Changing a minibinder against hypoxanthine/guanine phosphoribosyltransferase

The target is hypoxanthine/guanine phosphoribosyltransferase.

Target sequence: MKLLKESLKNAPVIMKGNYPYFIHPLTDGIPEIDPAVLKDAVNEIIKVIDIDNFDKIVAVEAMGLPIGVALSMELTKPMTVIRKRPYGLSGEVMVEQQTGYSKGKLYINSISSQDTLLLVDDVLSTGGTITAVVDGIKKIGAKISDIVVVVNKNRNIKEVEQKIGFKIKTIVNIEIVDGKVKVLD

Starting binder sequence: QITLAEFEAEHHFDDEELDMADHAAAEAEGEGLDPESAEDFIKHAKKVGLLDYLFEPEDYEALQ

Folding the sequences together gives this model.
Amino acid sequence: MKLLKESLKNAPVIMKGNYPYFIHPLTDGIPEIDPAVLKDAVNEIIKVIDIDNFDKIVAVEAMGLPIGVALSMELTKPMTVIRKRPYGLSGEVMVEQQTGYSKGKLYINSISSQDTLLLVDDVLSTGGTITAVVDGIKKIGAKISDIVVVVNKNRNIKEVEQKIGFKIKTIVNIEIVDGKVKVLD
Amino acid sequence: QITLAEFEAEHHFDDEELDMADHAAAEAEGEGLDPESAEDFIKHAKKVGLLDYLFEPEDYEALQ
């Protein structure tokens, strides 16, 4: 975790209008994905998951994918990708974000009620994306072994956990204070 | 007046964009605008410099 934490402490914060936005290789792919930092994140995820209790890794495009792919290779487990565009395939499940700003849709393919899933993502902020994904997985009837997020910005993660009915394991907790990333662990 | 629920947004918000939008909505409400109004939300987002980070021109030009 030392490389991951150090990279987050040094992550630039830019102003998008009046909103402080942190930029990091694992959440944005910028400036580049350092394989040592990615490996540090993957090693920490492996410490907190039950590696024998899932068949398939699930990640959401875009920046959940580097984490999912690295885990898939390390654990020799298949991975499926949740897309922002439909494919129209038989058994495809659409889920909507539960917000008042966007009718943004996610599309789940290649998951059945026989699957037990590891759900991974790069960042947790509001929890809207992970909530939509979990709702879709529940509708399919698949099981979830673990839910893991590398970077947590959510100050009230228990509300998200209570809403979805699952614990969310976080690798590094952060906040942005005075234009800088603060690692909270 | 078009509500956010009637707004046919073409783009997908990631979790950070949702947080930005929540922040903008709370500010719009604090300034006496209707945060449920698409026009008021877009107007406020433009004022605070968030418009182009949340929306493409195609998303809001139809409201003009």
């Amino acid at each position: 975790m030392k490389l991951l934490k150090e990279s987050l402490k040094n992550a630039p914060v830019i102003m998008k209008g009046n909103y402080p936005y942190f930029i990091h290789p694992l959440t944005d792919g910028i400036p580049e994905i350092d394989p040592a930092v990615l490996k540090d994140a993957v090693n920490e995820i492996i410490k907190v998951i039950d590696i024998d209790n899932f068949d398939k890794i699930v990640a959401v495009e875009a920046m959940g994918l580097p984490i999912g792919v690295a885990l898939s290779m390390e654990l020799t487990k298949p991975m499926t990708v949740i897309r922002k565009r439909p494919y129209g395939l038989s058994g495809e499940v659409m889920v909507e974000q539960q917000t008042g700003y966007s009718k943004g849709k996610l599309y789940i393919n290649s998951i059945s009620s026989q699957d037990t899933l590891l759900l991974v993502d790069d960042v947790l902020s509001t929890g809207g994306t992970i909530t939509a994904v979990v709702d879709g997985i529940k509708k399919i009837g698949a099981k979830i072994s673990d839910i893991v997020v590398v970077v947590n910005k959510n100050r009230n993660i228990k509300e998200v956990e209570q809403k979805i009915g699952f614990k969310i394991k976080t690798i590094v907790n952060i906040e942005i204070v005075d234009g800088k990333v603060k690692v909270l662990d | 007046q078009i509500t956010l629920a009637e707004f046919e947004a073409e783009h997908h918000f990631d979790d950070e964009e949702l947080d930005m939008a929540d922040h903008a909505a709370a500010e719009a409400e604090g300034e006496g605008l209707d945060p449920e109004s698409a026009e008021d939300f877009i107007k406020h987002a433009k004022k605070v410099g968030l418009l182009d980070y949340l929306f493409e021109p195609e998303d809001y030009e139809a409201l003009q």

Nothing here was tested at the bench: all structures and effects on binding are computed predictions.

Trial 1. What do Phe7Trp, Glu8Lys and Glu16Gln do to the starting binder, our first parent? Result: together they are predicted to be harmless, and the parent stays. Binder positions 7 and 8, in the first helix, have little target contact before or after. In the second helix, Gln16 trades a salt bridge with target Lys153 for hydrogen bonds to that lysine and the backbone of target Phe22. Contacts gained and lost elsewhere may roughly cancel.

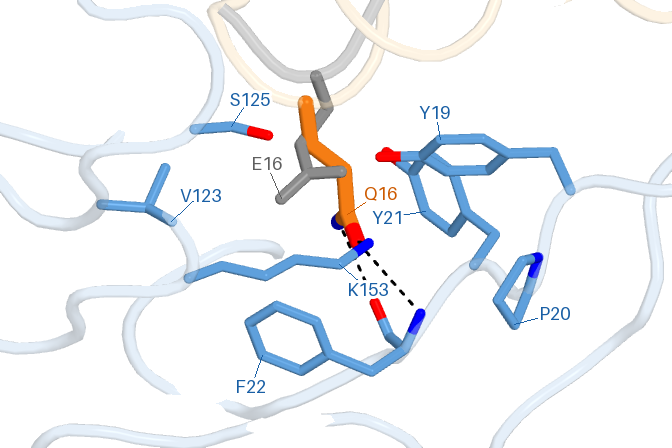
Glu16Gln near target Tyr19, Tyr21, Phe22 and Lys153, with the old side chain gray, the new one orange and target residues blue. Each close-up shows one of several predicted models, with close polar atoms joined by dashes; only those that persist from model to model count as bonds in the text.

Trial 2. How does Leu18His fare on its own? Result: the variant is predicted to bind more weakly. Leu18, in the binder's second helix, rests against target Thr99, Thr126 and Gly128. A polar ring may fit poorly there in this parent, but the variant cannot be placed reliably, so its contacts are unknown.

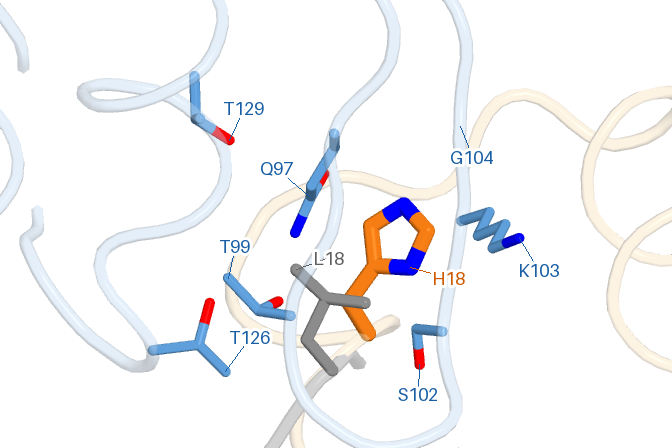
Leu18His with target Gln97, Thr99, Ser102 and Thr126.

Trial 3. What follows from Phe7Lys, Asp14Asn and Glu27Lys? Result: predicted affinity is lower. In the parent, Phe7 grazes target Lys103, the loop residue Asp14 grazes target Gln97 and Thr129, and Glu27 hydrogen-bonds to target Asn18. All three changes make the binder more positive, perhaps a drawback against a lysine-rich site, though no dependable pose emerges to support this.

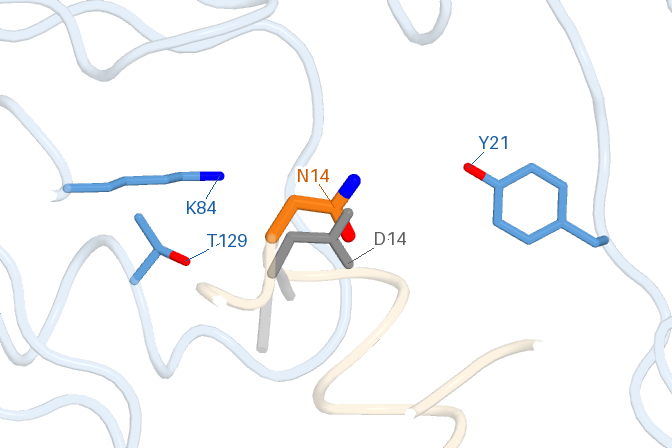
Asp14Asn with target Tyr21, Lys84 and Thr129.

Trial 4. What happens with Glu27Met and Leu50Tyr? Result: the pair is predicted to diminish binding, and the pose is uncertain. Methionine cannot reproduce the hydrogen bond from Glu27 to target Asn18. Leu50, in the binder's fourth helix, skims target Lys16 through Tyr19, where a bulkier ring might not fit. Either change could be responsible.

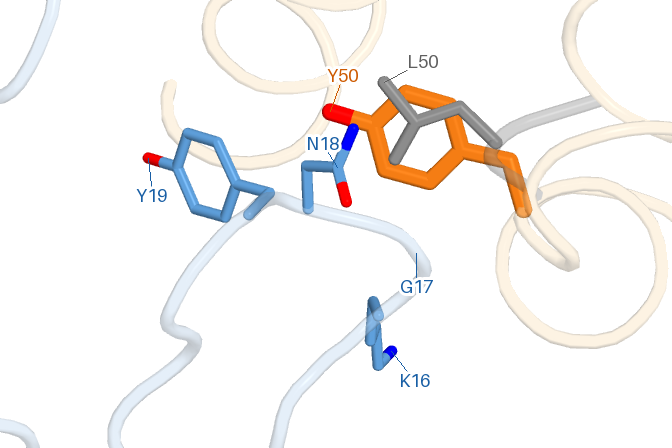
Leu50Tyr beside target Lys16, Gly17, Asn18 and Tyr19.

Trial 5. What is the effect of Glu8Thr? Result: this design is predicted to bind more tightly and becomes the parent. Glu8 only brushed target Lys103, whereas Thr8 sits against target Ser102 and hydrogen-bonds to the Lys103 backbone. The pose shifts: binder Ala5 forms a backbone hydrogen bond with target Tyr101, and binder Ala5 and Ala9 settle against target Lys103, while binder residues 11 to 13 lose some earlier contacts. A short side chain with a hydroxyl plausibly lets the first helix draw close to this target loop.

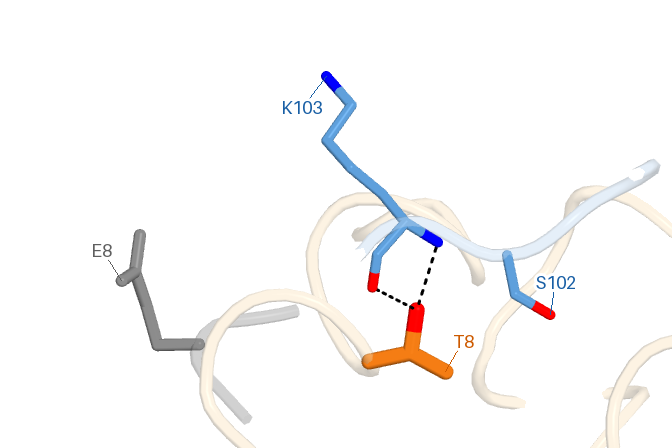
Glu8Thr with target Ser102 and Lys103, the old binder laid onto the new pose.

Trial 6. How does Ala9Gln affect the new parent? Result: it is computed to be unfavorable. Ala9, in the binder's first helix, lies against target Lys103 and shares a backbone hydrogen bond with it. Glutamine may add bulk without a compensating attraction, but with the variant's position unresolved, the contacts do not settle the cause.

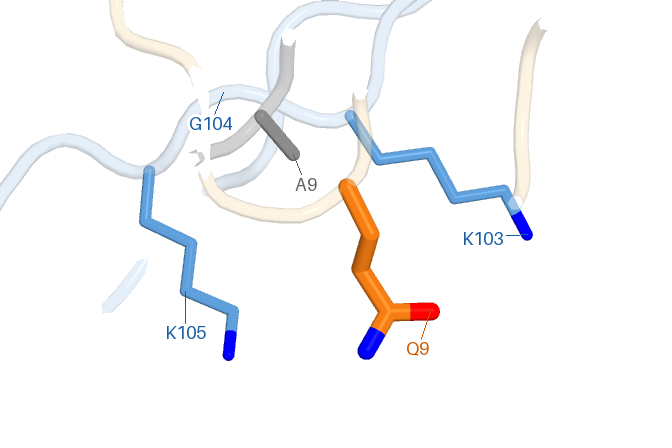
Ala9Gln beside target Lys103, Gly104 and Lys105.

Trial 7. What comes of Ala5Asp, Glu16Asn and Pro35Ala? Result: the set is predicted to be harmful and yields no trustworthy pose. Each replaced residue has a role in the parent. Ala5 bonds to the backbone of target Tyr101, Glu16 forms a salt bridge with target Lys153, and the loop residue Pro35 leans on target Tyr101. Asparagine is shorter than glutamate and uncharged, so it cannot keep that bridge, but the other changes may matter as much.

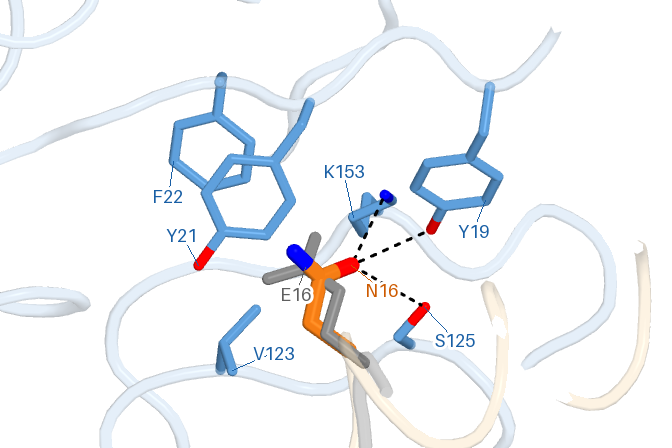
Glu16Asn with target Tyr19, Tyr21, Phe22 and Lys153.

Trial 8. How does the binder respond to His12Trp, Asp19Leu and Val48Ser? Result: it is predicted to bind more weakly, with no clear placement. His12, in the loop after the first helix, contacts target Lys84 and Arg85, and tryptophan would need more room. Asp19 hydrogen-bonds to target Tyr19 and Ser125, which a leucine side chain cannot do. Val48, in the third helix, only skirts target Gly17 and Asn18. Losing the Asp19 bonds is a plausible cost, though it is not isolated.

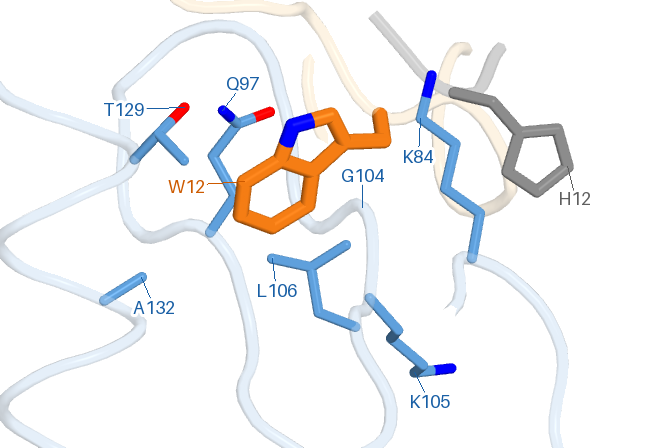
His12Trp with target Lys84, Gln97, Gly104 and Lys105.

Trial 9. What do Asp14Glu, Leu18Thr and Ala21Gly bring? Result: predicted affinity is much lower, and the variant has no reliable pose. Asp14 and Ala21 make only glancing contact with target Lys84 and Ser102, respectively. Leu18 now nestles among target Gln97, Thr99, Ser102 and Lys103, a space threonine may underfill. Threonine and glycine also favor helices less than the residues they replace, so the second helix could be loosened.

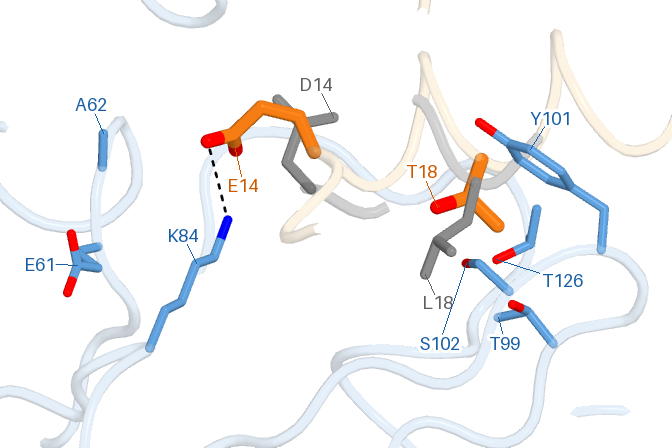
Leu18Thr and Asp14Glu with target Lys84, Thr99, Ser102 and Thr126.

Trial 10. What about Met20Gln with Glu29Tyr? Result: these changes are predicted to diminish binding. Both are in the binder's second helix, where Met20 lies across target Lys16, Tyr19 and Tyr21 and Glu29 hydrogen-bonds to target Tyr101. Glutamine may suit the aromatic patch less than greasy methionine, and tyrosine may miss the hydrogen bond. The pose is too uncertain to check either idea.

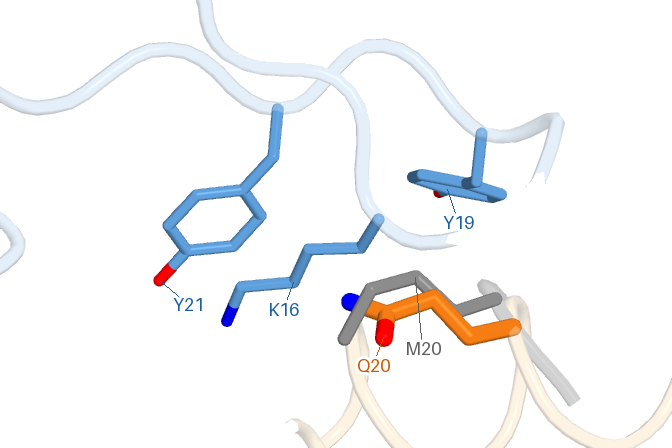
Met20Gln against target Lys16, Tyr19 and Tyr21.

Trial 11. How do Glu29Asp and Val48Pro fare? Result: they are computed to be strongly unfavorable, leaving the placement in doubt. Aspartate keeps the charge of Glu29 but may fall short of target Tyr101. Val48 has little contact to lose near target Gly17 and Asn18, yet proline tends to break helices, so the damage could be to the binder's own fold.

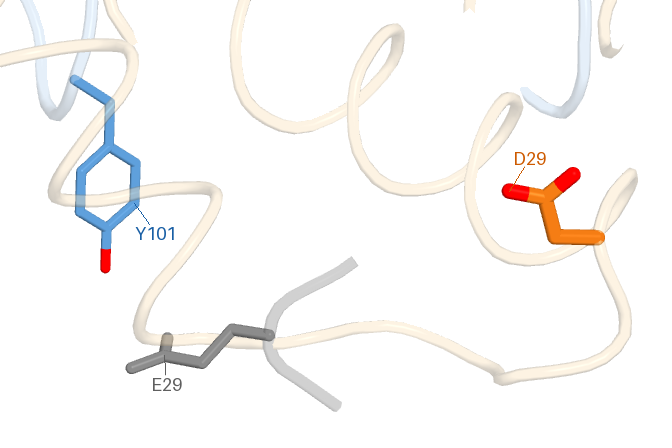
Glu29Asp and target Tyr101, the variant laid onto the parent's pose.

Trial 12. What happens when His12Gly is paired with Leu18His? Result: the design is predicted to bind much more tightly and becomes the parent. Gly12 gives up histidine's packing against target Lys84 and Arg85, but its backbone hydrogen-bonds to Lys84, as that of binder Phe13 now does too. His18 keeps much of leucine's packing and adds hydrogen bonds to target Gln97 and Ser102, while binder Asp22 loses touch with target Thr99.

Leu18His alone was predicted to be harmful in trial 2, so its value seems to depend on context. The pose that came with Thr8, or the flexibility of Gly12, may let the ring reach polar partners. Glycine could also supply much of the gain itself.

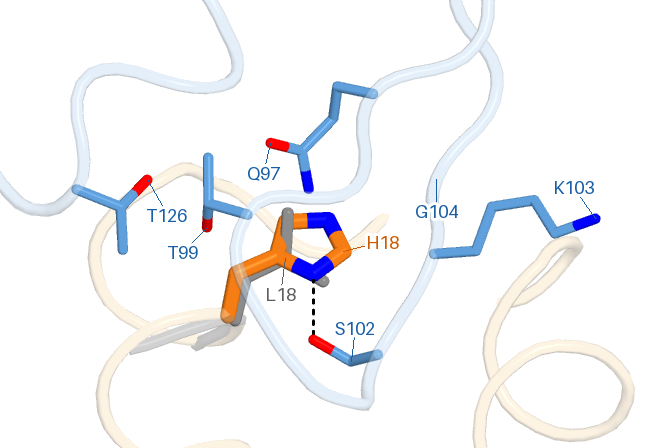
Leu18His with target Gln97, Thr99, Ser102 and Lys103.

Trial 13. What is the effect of Pro35Glu and Glu36His? Result: predicted affinity is lower. Both binder loop positions touch target Tyr101 before and after, but binder Glu29 loses its hydrogen bond to that tyrosine. Binder His18 and Asp22 gain contacts, so the tally does not clearly explain the decline. Proline's rigidity may help hold this loop in shape.

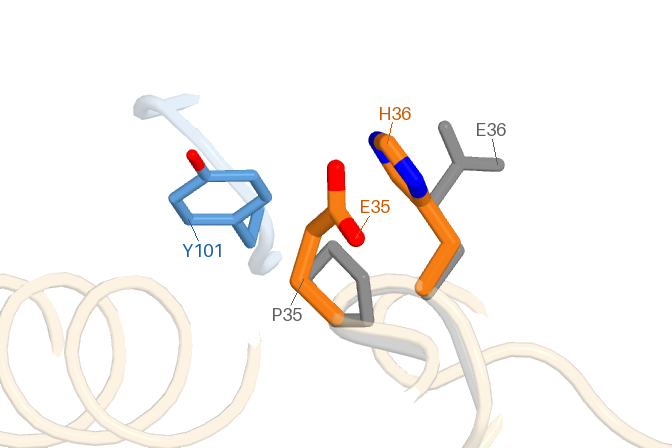
Pro35Glu and Glu36His beside target Tyr101.

Trial 14. What follows from Gln1Ser, Ala9Glu and Pro35Glu? Result: the combination is predicted to be very harmful, and no convincing pose is found. In the parent, Gln1 has no lasting target contact, Ala9 makes backbone hydrogen bonds with target Lys103 and Lys105, and Pro35 meets target Tyr101. Pro35Glu recurs from trial 13, making it a suspect, but it is not tested alone.

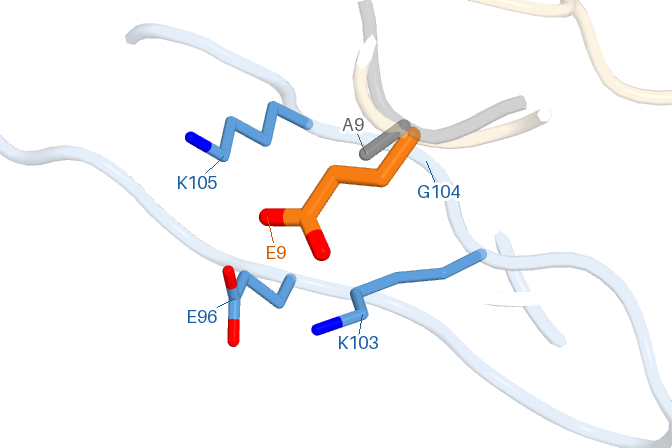
Ala9Glu with target Glu96, Lys103 and Lys105, the variant laid onto the parent's pose.

Trial 15. How do Ala9Glu, Glu10Asn and Glu36His work together? Result: they are predicted to boost binding, and all three pass into the new parent. Glu9 keeps alanine's backbone hydrogen bonds and adds salt bridges to target Lys103 and Lys105, despite the like charge of target Glu96 nearby. Asn10, in the following loop, gives up the bridge from Glu10 to target Lys105, and His36 stays against target Tyr101. Binder His18 loses its hydrogen bond to target Gln97.

An acid may be better placed at position 9 than at 10, offering a charge that glutamine lacked in trial 6. No single change can take the credit, but Ala9Glu and Glu36His are evidently tolerated here, which deepens the suspicion of Pro35Glu.

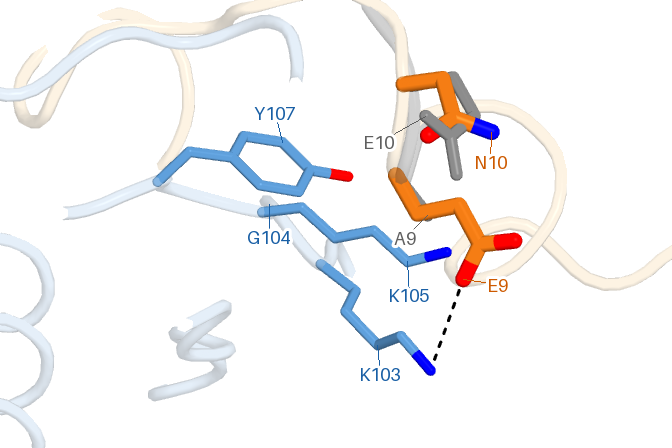
Ala9Glu and Glu10Asn with target Lys103, Lys105 and Tyr107.

Trial 16. What does Ala5Asn do? Result: the variant is predicted to bind more weakly. Asn5 still touches target Lys103 and gains a hydrogen bond to target Gln98, but the backbone hydrogen bond to target Tyr101 disappears. A small side chain probably lets the two backbones approach closely, and the new bond seems not to repay that loss.

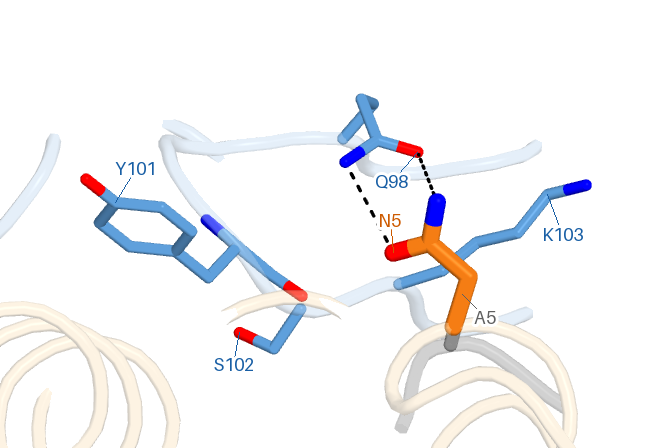
Ala5Asn with target Gln98, Tyr101 and Lys103.

Trial 17. What comes of Glu27Ser, His36Val and Tyr53Asp? Result: they are predicted to diminish binding sharply, and the pose cannot be trusted. In the parent, Glu27 hydrogen-bonds to target Asn18, His36 touches target Tyr101, and Tyr53, in the fourth helix, lies along target Lys16. Every replacement is smaller and may fall short of its partner. Aspartate could attract the lysine, but lacks a ring to cover its hydrocarbon stem.

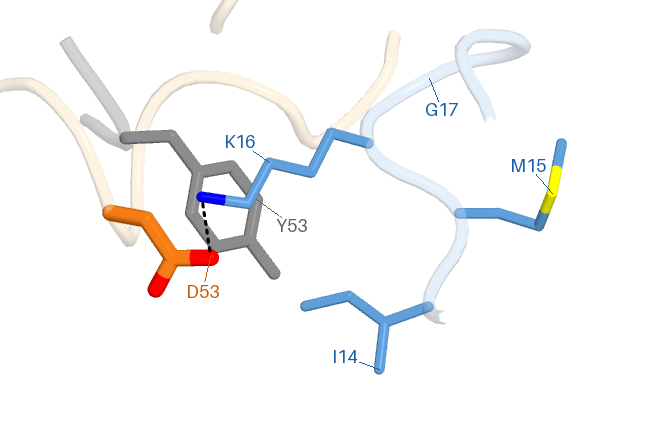
Tyr53Asp beside target Met15, Lys16 and Gly17.

Trial 18. How do Glu16Leu and Val48Gln affect the binder? Result: predicted affinity is far lower, so the parent stays. Leu16 fits against target Tyr21, Phe22, Val123 and Ser125 but forfeits the salt bridge to target Lys153, which binder Asp19 picks up. Gln48 gains a hydrogen bond to target Asn18, while binder Asp15 loses contact with target Thr129. Since glutamine at position 16 was tolerated in trial 1, a long polar side chain may matter more there than charge. Val48Gln could also contribute.

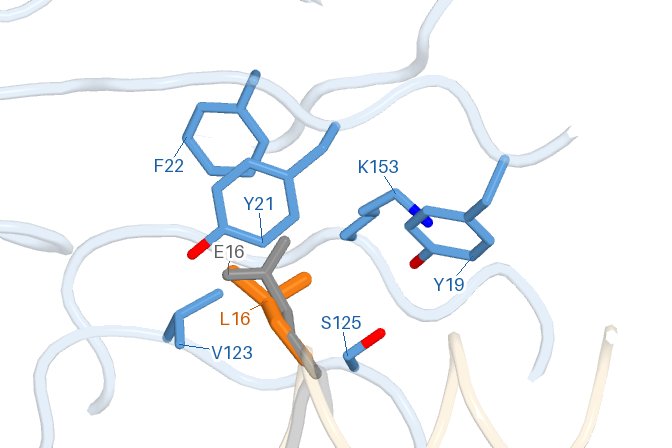
Glu16Leu with target Tyr21, Phe22, Val123, Ser125 and Lys153.

The best design overall comes from trial 15 and carries Glu8Thr, Ala9Glu, Glu10Asn, His12Gly, Leu18His and Glu36His. It is predicted to bind much more tightly than the starting binder, with a confidently modelled interface.

Final binder sequence: QITLAEFTENHGFDDEEHDMADHAAAEAEGEGLDPHSAEDFIKHAKKVGLLDYLFEPEDYEALQ

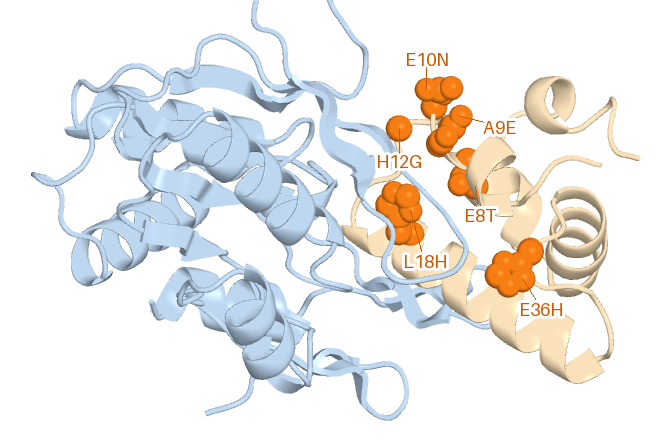
The whole final complex, with the target pale blue, the binder pale orange and side chains that differ from the start as orange spheres.

What does this target want from a binder? The predictions favor a first helix lying close along target Tyr101 to Lys105, with a small alanine at binder position 5 and threonine at 8, both supported by single changes. As parts of combinations, they favor glutamate at 9 between target Lys103 and Lys105, glycine at 12 near target Lys84, and histidine at 18 by target Ser102.

In the second helix, the favored design keeps Asp15 bonded to the backbone of target Ser125 to Gly128 and Asp22 to that of target Gly100 to Ser102, though neither was varied. It has a long polar residue at 16 for target Lys153, Asp19 for target Tyr19 and Ser125, and hydrophobic Met20 on target Tyr19 and Tyr21. Further out, binder Glu27 meets target Asn18, binder Glu29 and Pro35 meet target Tyr101, and binder Tyr53 covers target Lys16.

The predictions disfavor asparagine at binder position 5 and glutamine at 9. Less certainly, since these changes came in groups, they argue against leucine at 16 or 19, proline in the third helix, and replacing Glu27, Glu29, Pro35 or Val48.